The target is a lysozyme inhibitor from Enterobacterales, or possibly one domain of it, and the binder is a nanobody, a single antibody domain. Every structure and binding outcome described here comes from a prediction model; none was measured in a laboratory.

Target sequence: MNHVALITVLSLVMAVSPHARAENKVMDITLICENSITADIHYADEQGFIDINSPDGERKIRLHKADIVDKYSIITFYDGSALAKVMFMNGSKLNHFELQIGPHGELNTCKGVR
Starting binder sequence: EVQLVESGGGLVQPGGSLRLSCAASGGTISTAVMGWFRQAPGKEREFVAAIRVSRDDTAYADSVKGRFTISADNSKNTAYLQMNSLKPEDTAVYYCAKRNSRGLLDWGQGTLVTVSS

The two are predicted to dock like this:
């Protein structure tokens, strides 16, 4: 797994505690999405997950990887059965995200609040 | 068990201003994400603004950036939406929302804003 890409992508979108040492960074963001979906992305102690809440229930999925593709970043969460992706455009004000739940799910437009 | 009560809606001419209030009871807003949504007749409810109160971090829909400001006052357990330079397309029922401990949104009953010449 490319740790540099992962940390780079997470640092773009998440609040970072100003008092944390580098190896103890805690990063989080809340997504407020269409279709009554909200999500929290958490990263601490080199582990991360997304906690997705919708009318269909709660789903917590471990962080798998992050990729930078052209002008976009993609954060992939996968635990062997459940999949989610969070996508956003690099270099813009980072409050517009797309959340895909499942490998064939529709994109849900979200706003990020750090 | 949180209750949210919106107030401040009304009739206003284009170019005018309104300030909406969302008073919360049964739970504190100080560590919450608070939001405003709106629903125009015949349209789906849409996001307007959100704030993480503890960090004063905000997000806005593109259609309201520069005209609307979300804020919160912890001492009054109340969130606000200052709406300036109002347009007829801002006419809607405005709903306050608070993110609960299960990650879902609790909703107020709404306050009507009508922008009409």
């Amino acid at each position: 797994m490319n740790h540099v890409a992962l940390i780079t992508v997470l640092s773009l979108v998440m609040a970072v505690s100003p008092h944390a040492r580098a190896e103890n960074k805690v990063m989080d963001i809340t997504l407020i999405c269409e279709n009554s979906i909200t999500a929290d992305i958490h990263y601490a102690d080199e582990q991360g997950f997304i906690d997705i809440n919708s009318p269909d229930g709660e789903r917590k999925i471990r962080l798998h990887k992050a990729d930078i593709v052209d002008k976009y970043s993609i954060i992939t969460f996968y635990d062997g059965s459940a999949l989610a992706k969070v996508m956003f455009m690099n270099g813009s004000k980072l409050n517009h995200f797309e959340l895909q739940i499942g490998p064939h799910g529709e994109l849900n437009t979200c706003k990020g609040v750090r | 068990e949180v209750q949210l009560v919106e107030s401040g809606g009304g009739l206003v001419q284009p170019g005018g201003s309104l300030r909406l209030s969302c008073a919360a009871s049964g739970g504190t807003i100080s560590t919450a994400v608070m939001g405003w949504f709106r629903q125009a007749p015949g349209k789906e409810r849409e996001f307007v603004a959100a704030i993480r109160v503890s960090r004063d971090d905000t997000a806005y829909a593109d259609s309201v950036k520069g005209r609307f400001t979300i804020s919160a006052d912890n001492s009054k357990n109340t969130a606000y939406l200052q709406m300036n330079s109002l347009k007829p397309e801002d006419t809607a029922v405005y709903y306050c929302a608070k993110r609960n401990s299960r990650g879902l949104l609790d909703w107020g009953q709404g306050t009507l804003v009508t922008v009409s010449s």

Residues are numbered sequentially along each chain as shown. The site lies mostly on the target's strands, plus its C-terminal tail. It mixes small polar residues (T30, T38, N53), a greasy patch at I32, acidic D28 and D40, and basic K111 and R114. In the starting model, the binder's R52, R55 and D57 (CDR2) hold the tail at R114, and R55 also pairs with D28. Its V33 (CDR1) rests on T30, F37 and F47 (framework) cover I32, and CDR3 reaches T38, D40 and N53. This design is the first template; each variant below is compared with the template of the moment.

The first variant changes R to K at position 99, in CDR3. R99 lies against the target's T30 and T38, hydrogen-bonds to T38 and forms a salt bridge with D40. Is the interaction with the target likely to be reinforced by this mutation?
Result: Yes, likely reinforced, and K99 joins the template. K99 keeps the salt bridge with D40 and the contact with T30, but loses the hydrogen bond to T38. The positive charge is preserved, yet the contacts do not explain why lysine should do better than arginine.

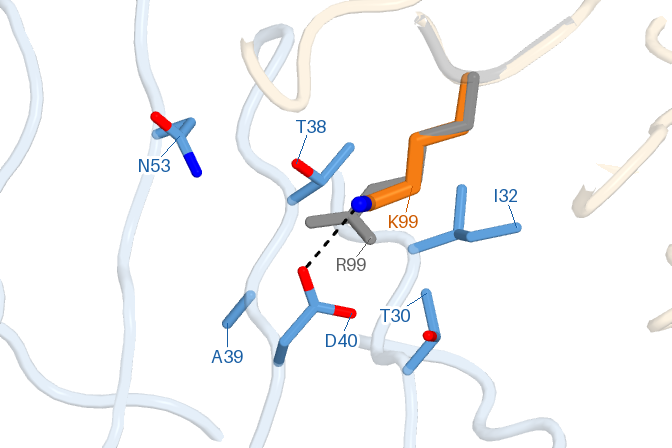
Close-up of R99K beside the target's T30, T38 and D40, with the old side chain in gray, the new one in orange and the target's residues in blue. In every panel, a dashed line is a polar contact in that particular model; the discussion ignores those that don't recur across predictions.

The next variant combines V to Y at position 33, G to T at position 103 and L to D at position 105. In the template, V33 touches the target's T30 and V113, the backbone of G103 hydrogen-bonds to T38, and L105 sits against T38. Describe the change in predicted affinity resulting from the three mutations.
Result: Predicted affinity falls steeply, and the template stands. The model gives no placement firm enough to read contacts from. Bulk at 33 and a negative charge in place of greasy L105 are both plausible causes, but the mutations are not separated.

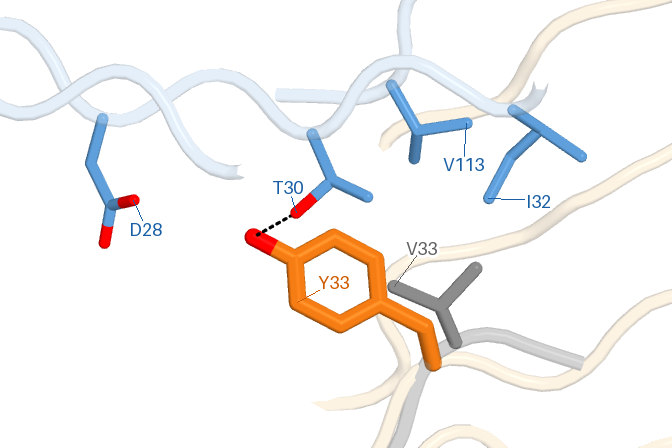
Close-up of V33Y, with the target's T30, I32 and V113 among the residues drawn.

Now G becomes Y at position 103 alone. G103 has no side chain; its backbone hydrogen-bonds to the target's T38. True or false: with this mutation, the binder is predicted no longer to bind the target as well as the template.
Result: True, it is expected to bind less well, so G103 stays. Y103 makes no lasting contact with the target, and the bond to T38 is gone. A large ring probably does not fit where glycine lets the loop come close.

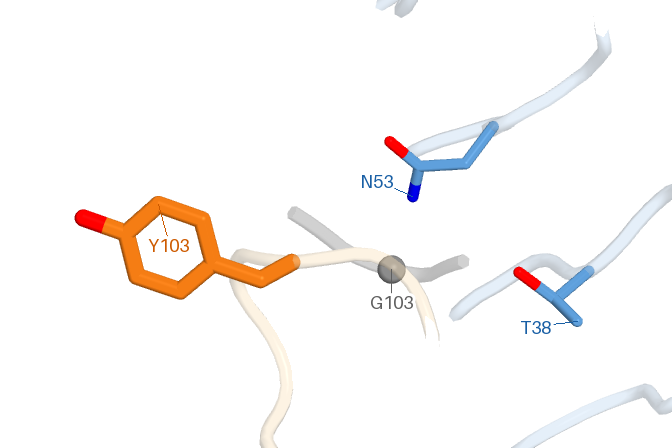
Close-up of G103Y near the target's T38 and N53.

Another variant changes R to P at position 52, D to P at position 57 and R to F at position 102. R52 hydrogen-bonds to the target's T30, D57 hydrogen-bonds to the backbone of R114 and lies against that residue, and R102 only grazes N53. Predict the direction in which the trio shifts affinity for the target.
Result: Downward; affinity likely drops by a wide margin, and the template is kept. No reliable pose emerges. Proline's side chain cannot hydrogen-bond, so the CDR2 changes probably cost anchoring, though F102 may share the blame.

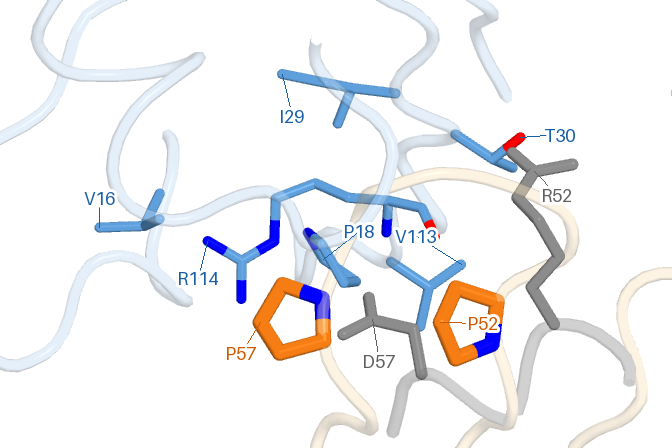
Close-up of R52P and D57P, laid onto the earlier design's pose, near the target's T30, V113 and R114.

Here R becomes L at position 55, A becomes G at position 59 and K becomes G at position 99. R55 pairs with the target's D28 and rests on R114, A59 lies at the fringe of G112 and V113, and K99 pairs with D40. I'm curious, and would appreciate your insight, about whether this combination is predicted to leave the target bound more firmly than the template does.
Result: No, far less firmly, and the template is unchanged. The model cannot settle on a pose. Two positive charges that faced acidic target residues are gone, which is a likely reason, although the share of each mutation is unknown.

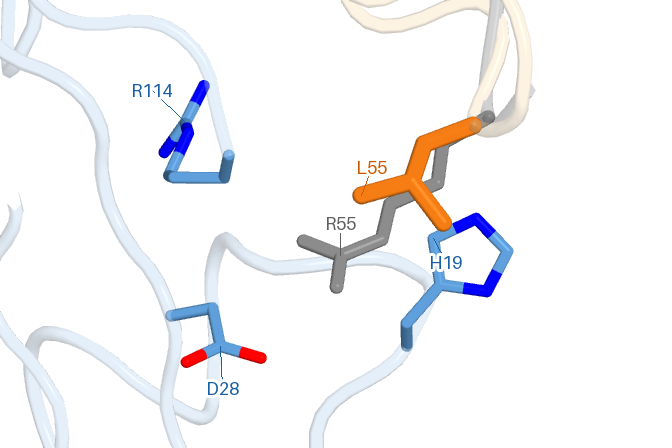
Close-up of R55L, laid onto the earlier design's pose, with the target's D28 and R114.

The following variant carries K to I at position 99, N to S at position 100 and L to G at position 104. K99 holds the target's D40 and touches T30, N100 makes no lasting contact, and L104 covers N53 and S54. Is the interaction with the target likely to be reinforced by these mutations?
Result: No, likely undermined; the template remains. I99 shifts to T38 and cannot pair with D40, S100 only brushes D40, and G104 keeps a trace of contact with N53. The backbone bond from G103 to T38 also disappears. Losing the charge at 99 probably hurts, but it is not tested alone here.

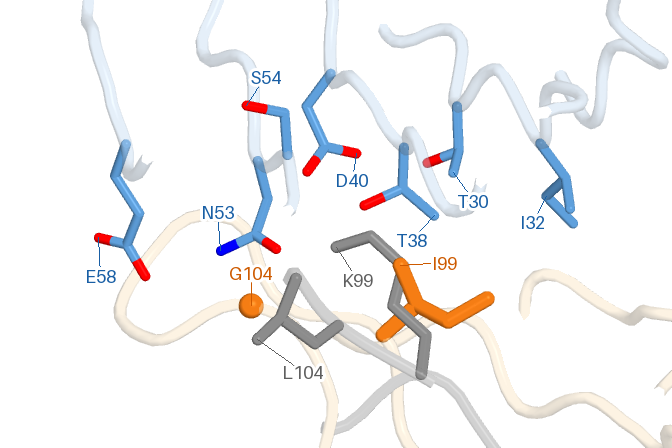
Close-up of K99I and L104G around the target's T38, D40 and N53.

Two CDR2 positions change next: I to L at position 51 and A to W at position 59. I51 skims the target's V113, and A59 skims G112 and V113. Describe the change in predicted affinity resulting from the pair.
Result: Predicted affinity falls sharply, and neither mutation is kept. There is no dependable pose to inspect. The much larger tryptophan may be too big for this spot, though I51L is not ruled out as a contributor.

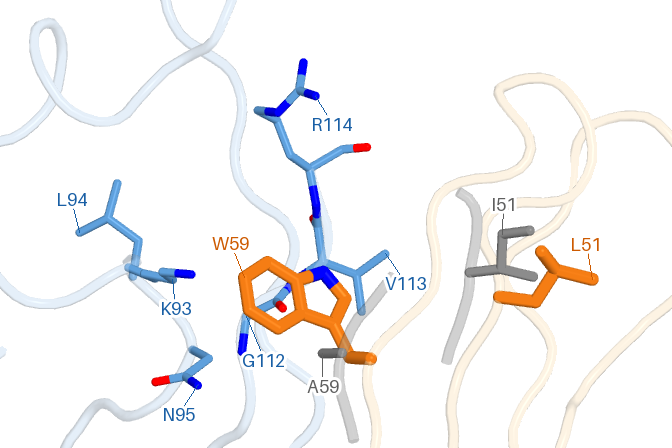
Close-up of I51L and A59W near the target's G112, V113 and R114.

L now becomes R at position 104. L104 covers the target's N53 and S54. True or false: with this mutation, the binder is predicted no longer to bind the target as well as the template.
Result: False; it is expected to bind just as well, but no better, so L104 stays. R104 makes only light contact with T38, N53 and S54, while R52 gains a hydrogen bond to the backbone of R114 and the backbone of R102 gains one to N53. These gains may offset the thinner contact at 104.

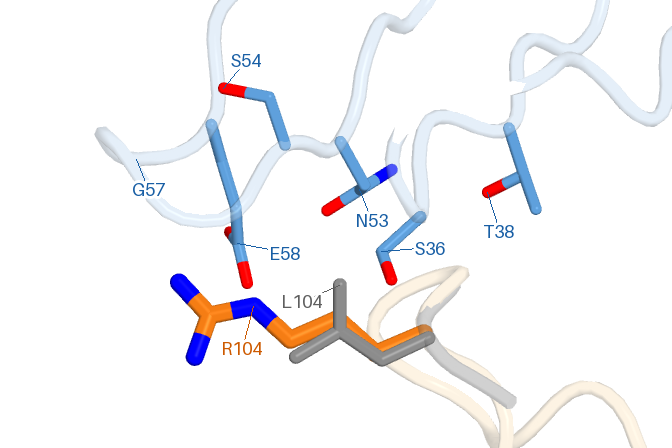
Close-up of L104R near the target's T38, N53 and S54.

This variant pairs V to I at position 33 with D to N at position 57. V33 touches the target's T30 and V113; D57 hydrogen-bonds to the backbone of R114 and lies against it. Predict the direction in which the pair shifts affinity for the target.
Result: Upward; affinity likely rises, and both mutations enter the template. I33 and N57 keep the contacts of their predecessors, and R52 gains a bond to the backbone of R114. Isoleucine's slightly larger greasy side chain may fill its place better, but the pair is not split.

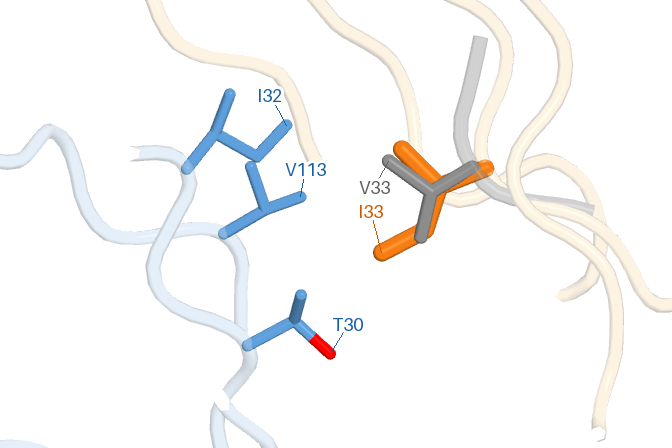
Close-up of V33I between the target's T30, I32 and V113.

L to R at position 104 returns, now on the updated template, where L104 has no lasting contact with the target. I'm curious, and would appreciate your insight, about whether it is predicted to leave the target bound more firmly than the template does.
Result: No, just as firmly, so the template keeps L104. R104 now lies against N53, and the binder's D62 forms a salt bridge with K111. The added contacts bring no clear predicted gain.

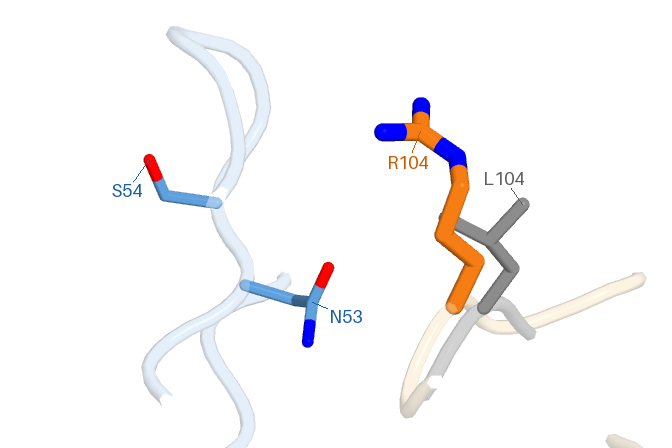
Close-up of L104R near the target's N53 and S54.

The same L to R at position 104 next comes with R to Y at position 102 and G to S at position 103. R102 grazes the target's N53, the backbone of G103 hydrogen-bonds to T38, and L104 has no lasting contact. Is the interaction with the target likely to be reinforced by the three together?
Result: Yes, likely reinforced, and all three are carried forward. Y102 covers D40, F49 and D51, hydrogen-bonds to H42, and bonds to D40 through its backbone. S103 makes only light contacts, and R104 rests on N53. Since L104R alone changes little, the gain probably comes from Y102, S103 or the combination; an aromatic, polar tyrosine suits this mixed surface.

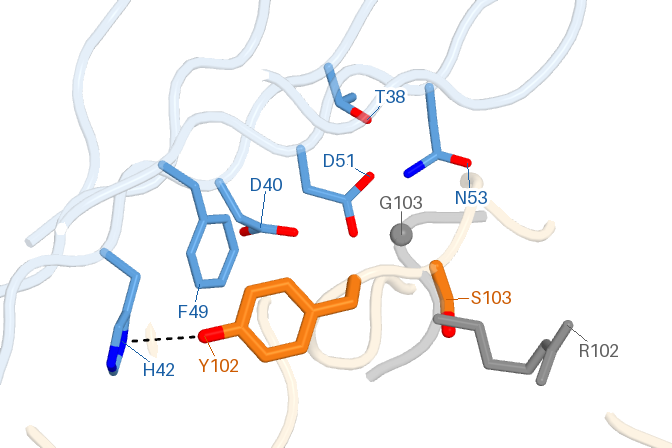
Close-up of R102Y and G103S among the target's D40, H42, F49 and D51.

In CDR1, T becomes D at position 31. T31 has no lasting contact with the target. Describe the change in predicted affinity resulting from this mutation.
Result: Predicted affinity holds steady, and T31 is retained. D31 makes no lasting contact either, which fits a position outside the interface.

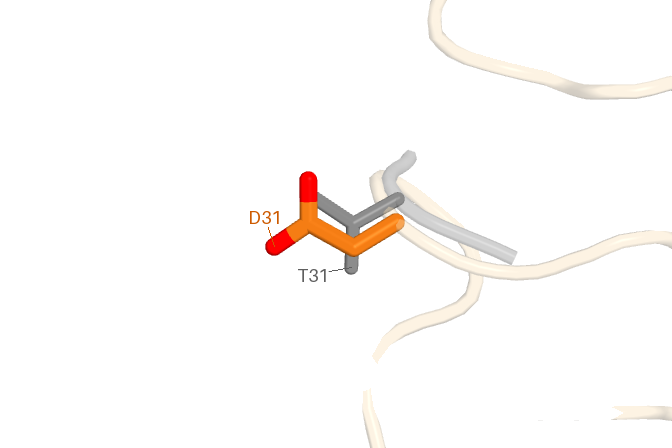
Close-up of T31D, with no target residue close enough to be drawn.

In CDR2, S becomes A at position 54, where S54 has no lasting contact with the target. True or false: with this mutation, the binder is predicted no longer to bind the target as well as the template.
Result: False; it is expected to bind just as well, and the template keeps S54. A54 is equally uninvolved, so losing the hydroxyl probably costs nothing at the interface.

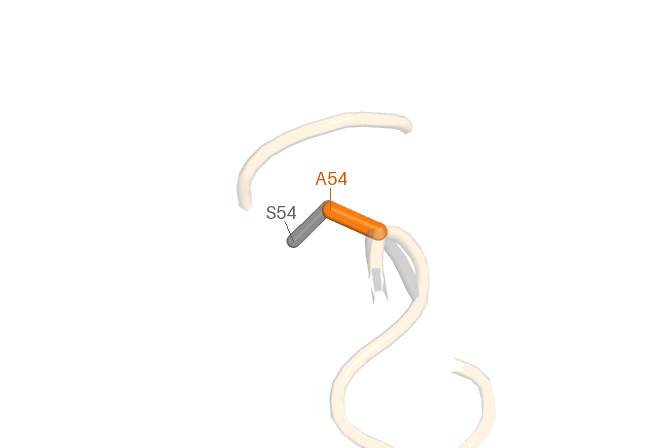
Close-up of S54A, with no target residue close enough to be drawn.

A greasy trio follows: I to L at position 33, A to L at position 59 and Y to V at position 102. I33 touches the target's T30 and V113, A59 skims G112 and V113, and Y102 spans D40, H42, F49 and D51. Predict the direction in which the trio shifts affinity for the target.
Result: Downward; affinity likely drops, and the template holds. L33 keeps its contacts and L59 gains some with K111 and V113, but V102 only brushes D40, D51 and E58. R52 and R55 also lose their bonds to the backbone of R114. Valine has neither ring nor hydroxyl, a likely part of the loss, though the three changes are not separated.

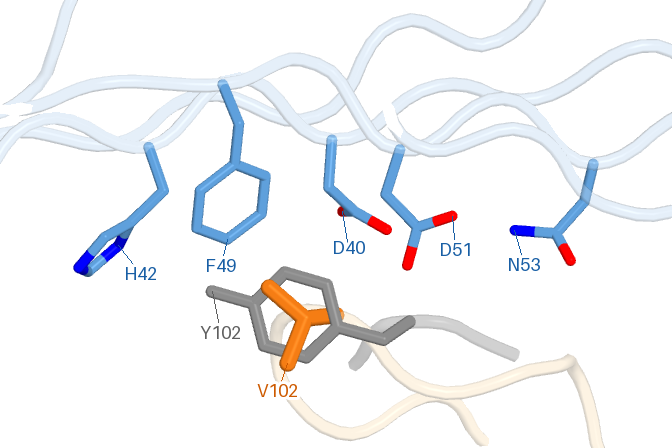
Close-up of Y102V near the target's D40, H42, F49 and D51.

Position 99 is now tested alone, K to T. K99 touches the target's T30 and T38 and pairs with D40. I'm curious, and would appreciate your insight, about whether this mutation is predicted to leave the target bound more firmly than the template does.
Result: No, less firmly, so K99 stays. T99 only skims I32 and T38. Threonine is uncharged and cannot replace the salt bridge with D40, a likely reason for the drop. D62 also loses its contacts with H96 and K111.

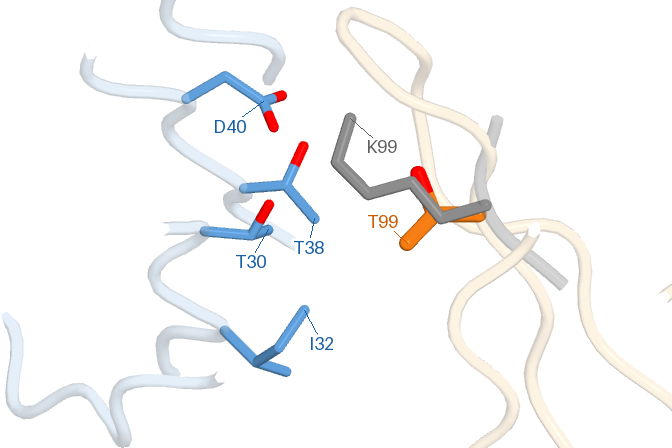
Close-up of K99T near the target's T30, T38 and D40.

A becomes F at position 50, at the start of CDR2, where A50 lightly touches the target's V113. Is the interaction with the target likely to be reinforced by this mutation?
Result: No, likely undermined, and A50 is kept. F50 does reach I32, but Y60 loses its backbone bond to K111, and D62 loses its contacts with H96 and K111. The larger side chain probably disturbs the fit around it.

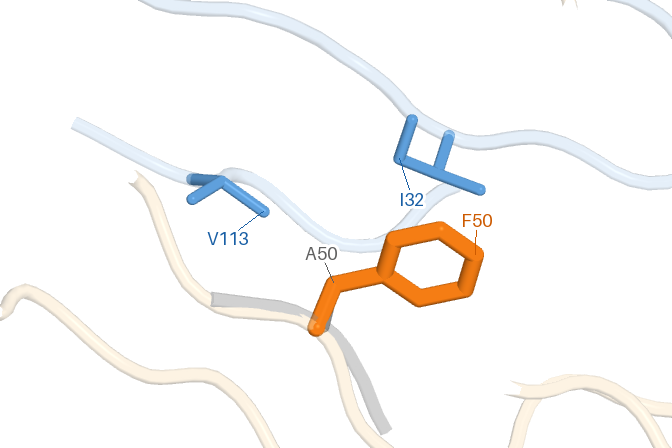
Close-up of A50F with the target's I32 and V113.

This variant joins R to Y at position 52, S to G at position 103 and R to K at position 104. R52 hydrogen-bonds to the target's T30 and to the backbone of V113 and R114, S103 makes light contacts, and R104 rests on N53. Describe the change in predicted affinity resulting from the three mutations.
Result: Predicted affinity falls heavily, and the template stays as it is. No trustworthy pose is found. Losing the positive charge and long reach of R52 is a plausible cause, but the other two changes are not excluded.

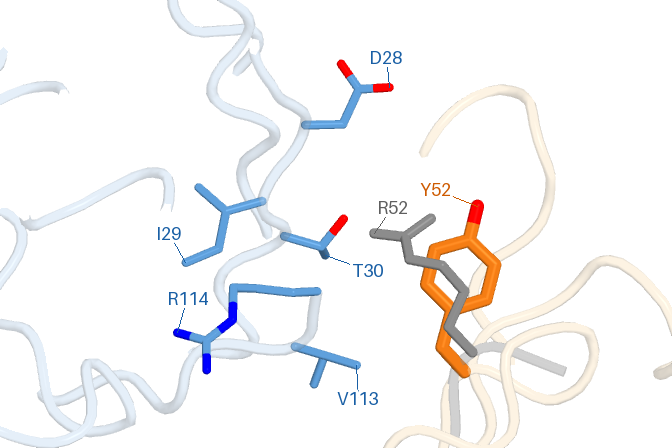
Close-up of R52Y near the target's D28, T30, V113 and R114.

The best design overall is therefore the template formed when R102Y, G103S and L104R joined R99K, V33I and D57N. Its predicted affinity is far above that of the starting design, and its modelled interface is confident.

Final binder sequence: EVQLVESGGGLVQPGGSLRLSCAASGGTISTAIMGWFRQAPGKEREFVAAIRVSRDNTAYADSVKGRFTISADNSKNTAYLQMNSLKPEDTAVYYCAKKNSYSRLDWGQGTLVTVSS

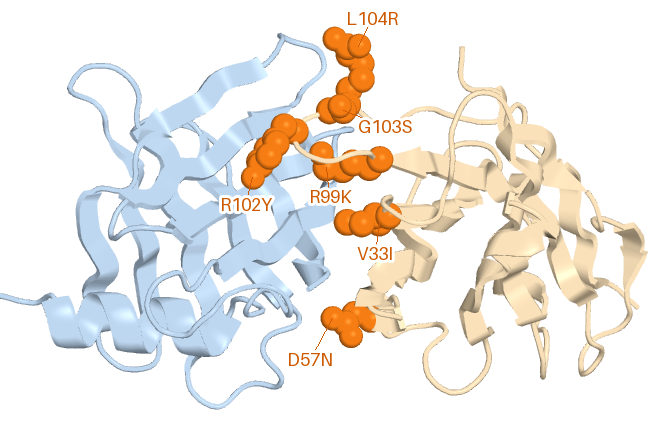
The whole final complex, with the target in pale blue, the binder in pale orange and the side chains that differ from the start as orange spheres.

What does this target want from a binder? The predictions favor a positive side chain at 99 to meet D40: lysine does best, and threonine alone weakens binding. They also favor keeping arginine at 52 and 55, which hold the tail and reach T30 and D28, though their replacements were tried only in company. At 102, tyrosine appears in the best design, while valine and phenylalanine appear only in losing combinations. Position 33 seems to suit a modest greasy side chain, isoleucine above all, and 57 accepts asparagine but perhaps not proline.

Small residues look safest at 50, 59 and 103: phenylalanine at 50 and tyrosine at 103 each do harm alone, whereas the evidence at 59 is mixed with other changes. Position 104 tolerates leucine or arginine, and 31 and 54 appear to matter little. The main things to avoid are losing the positive charges that face D28 and D40, and forcing bulk into close-fitting spots.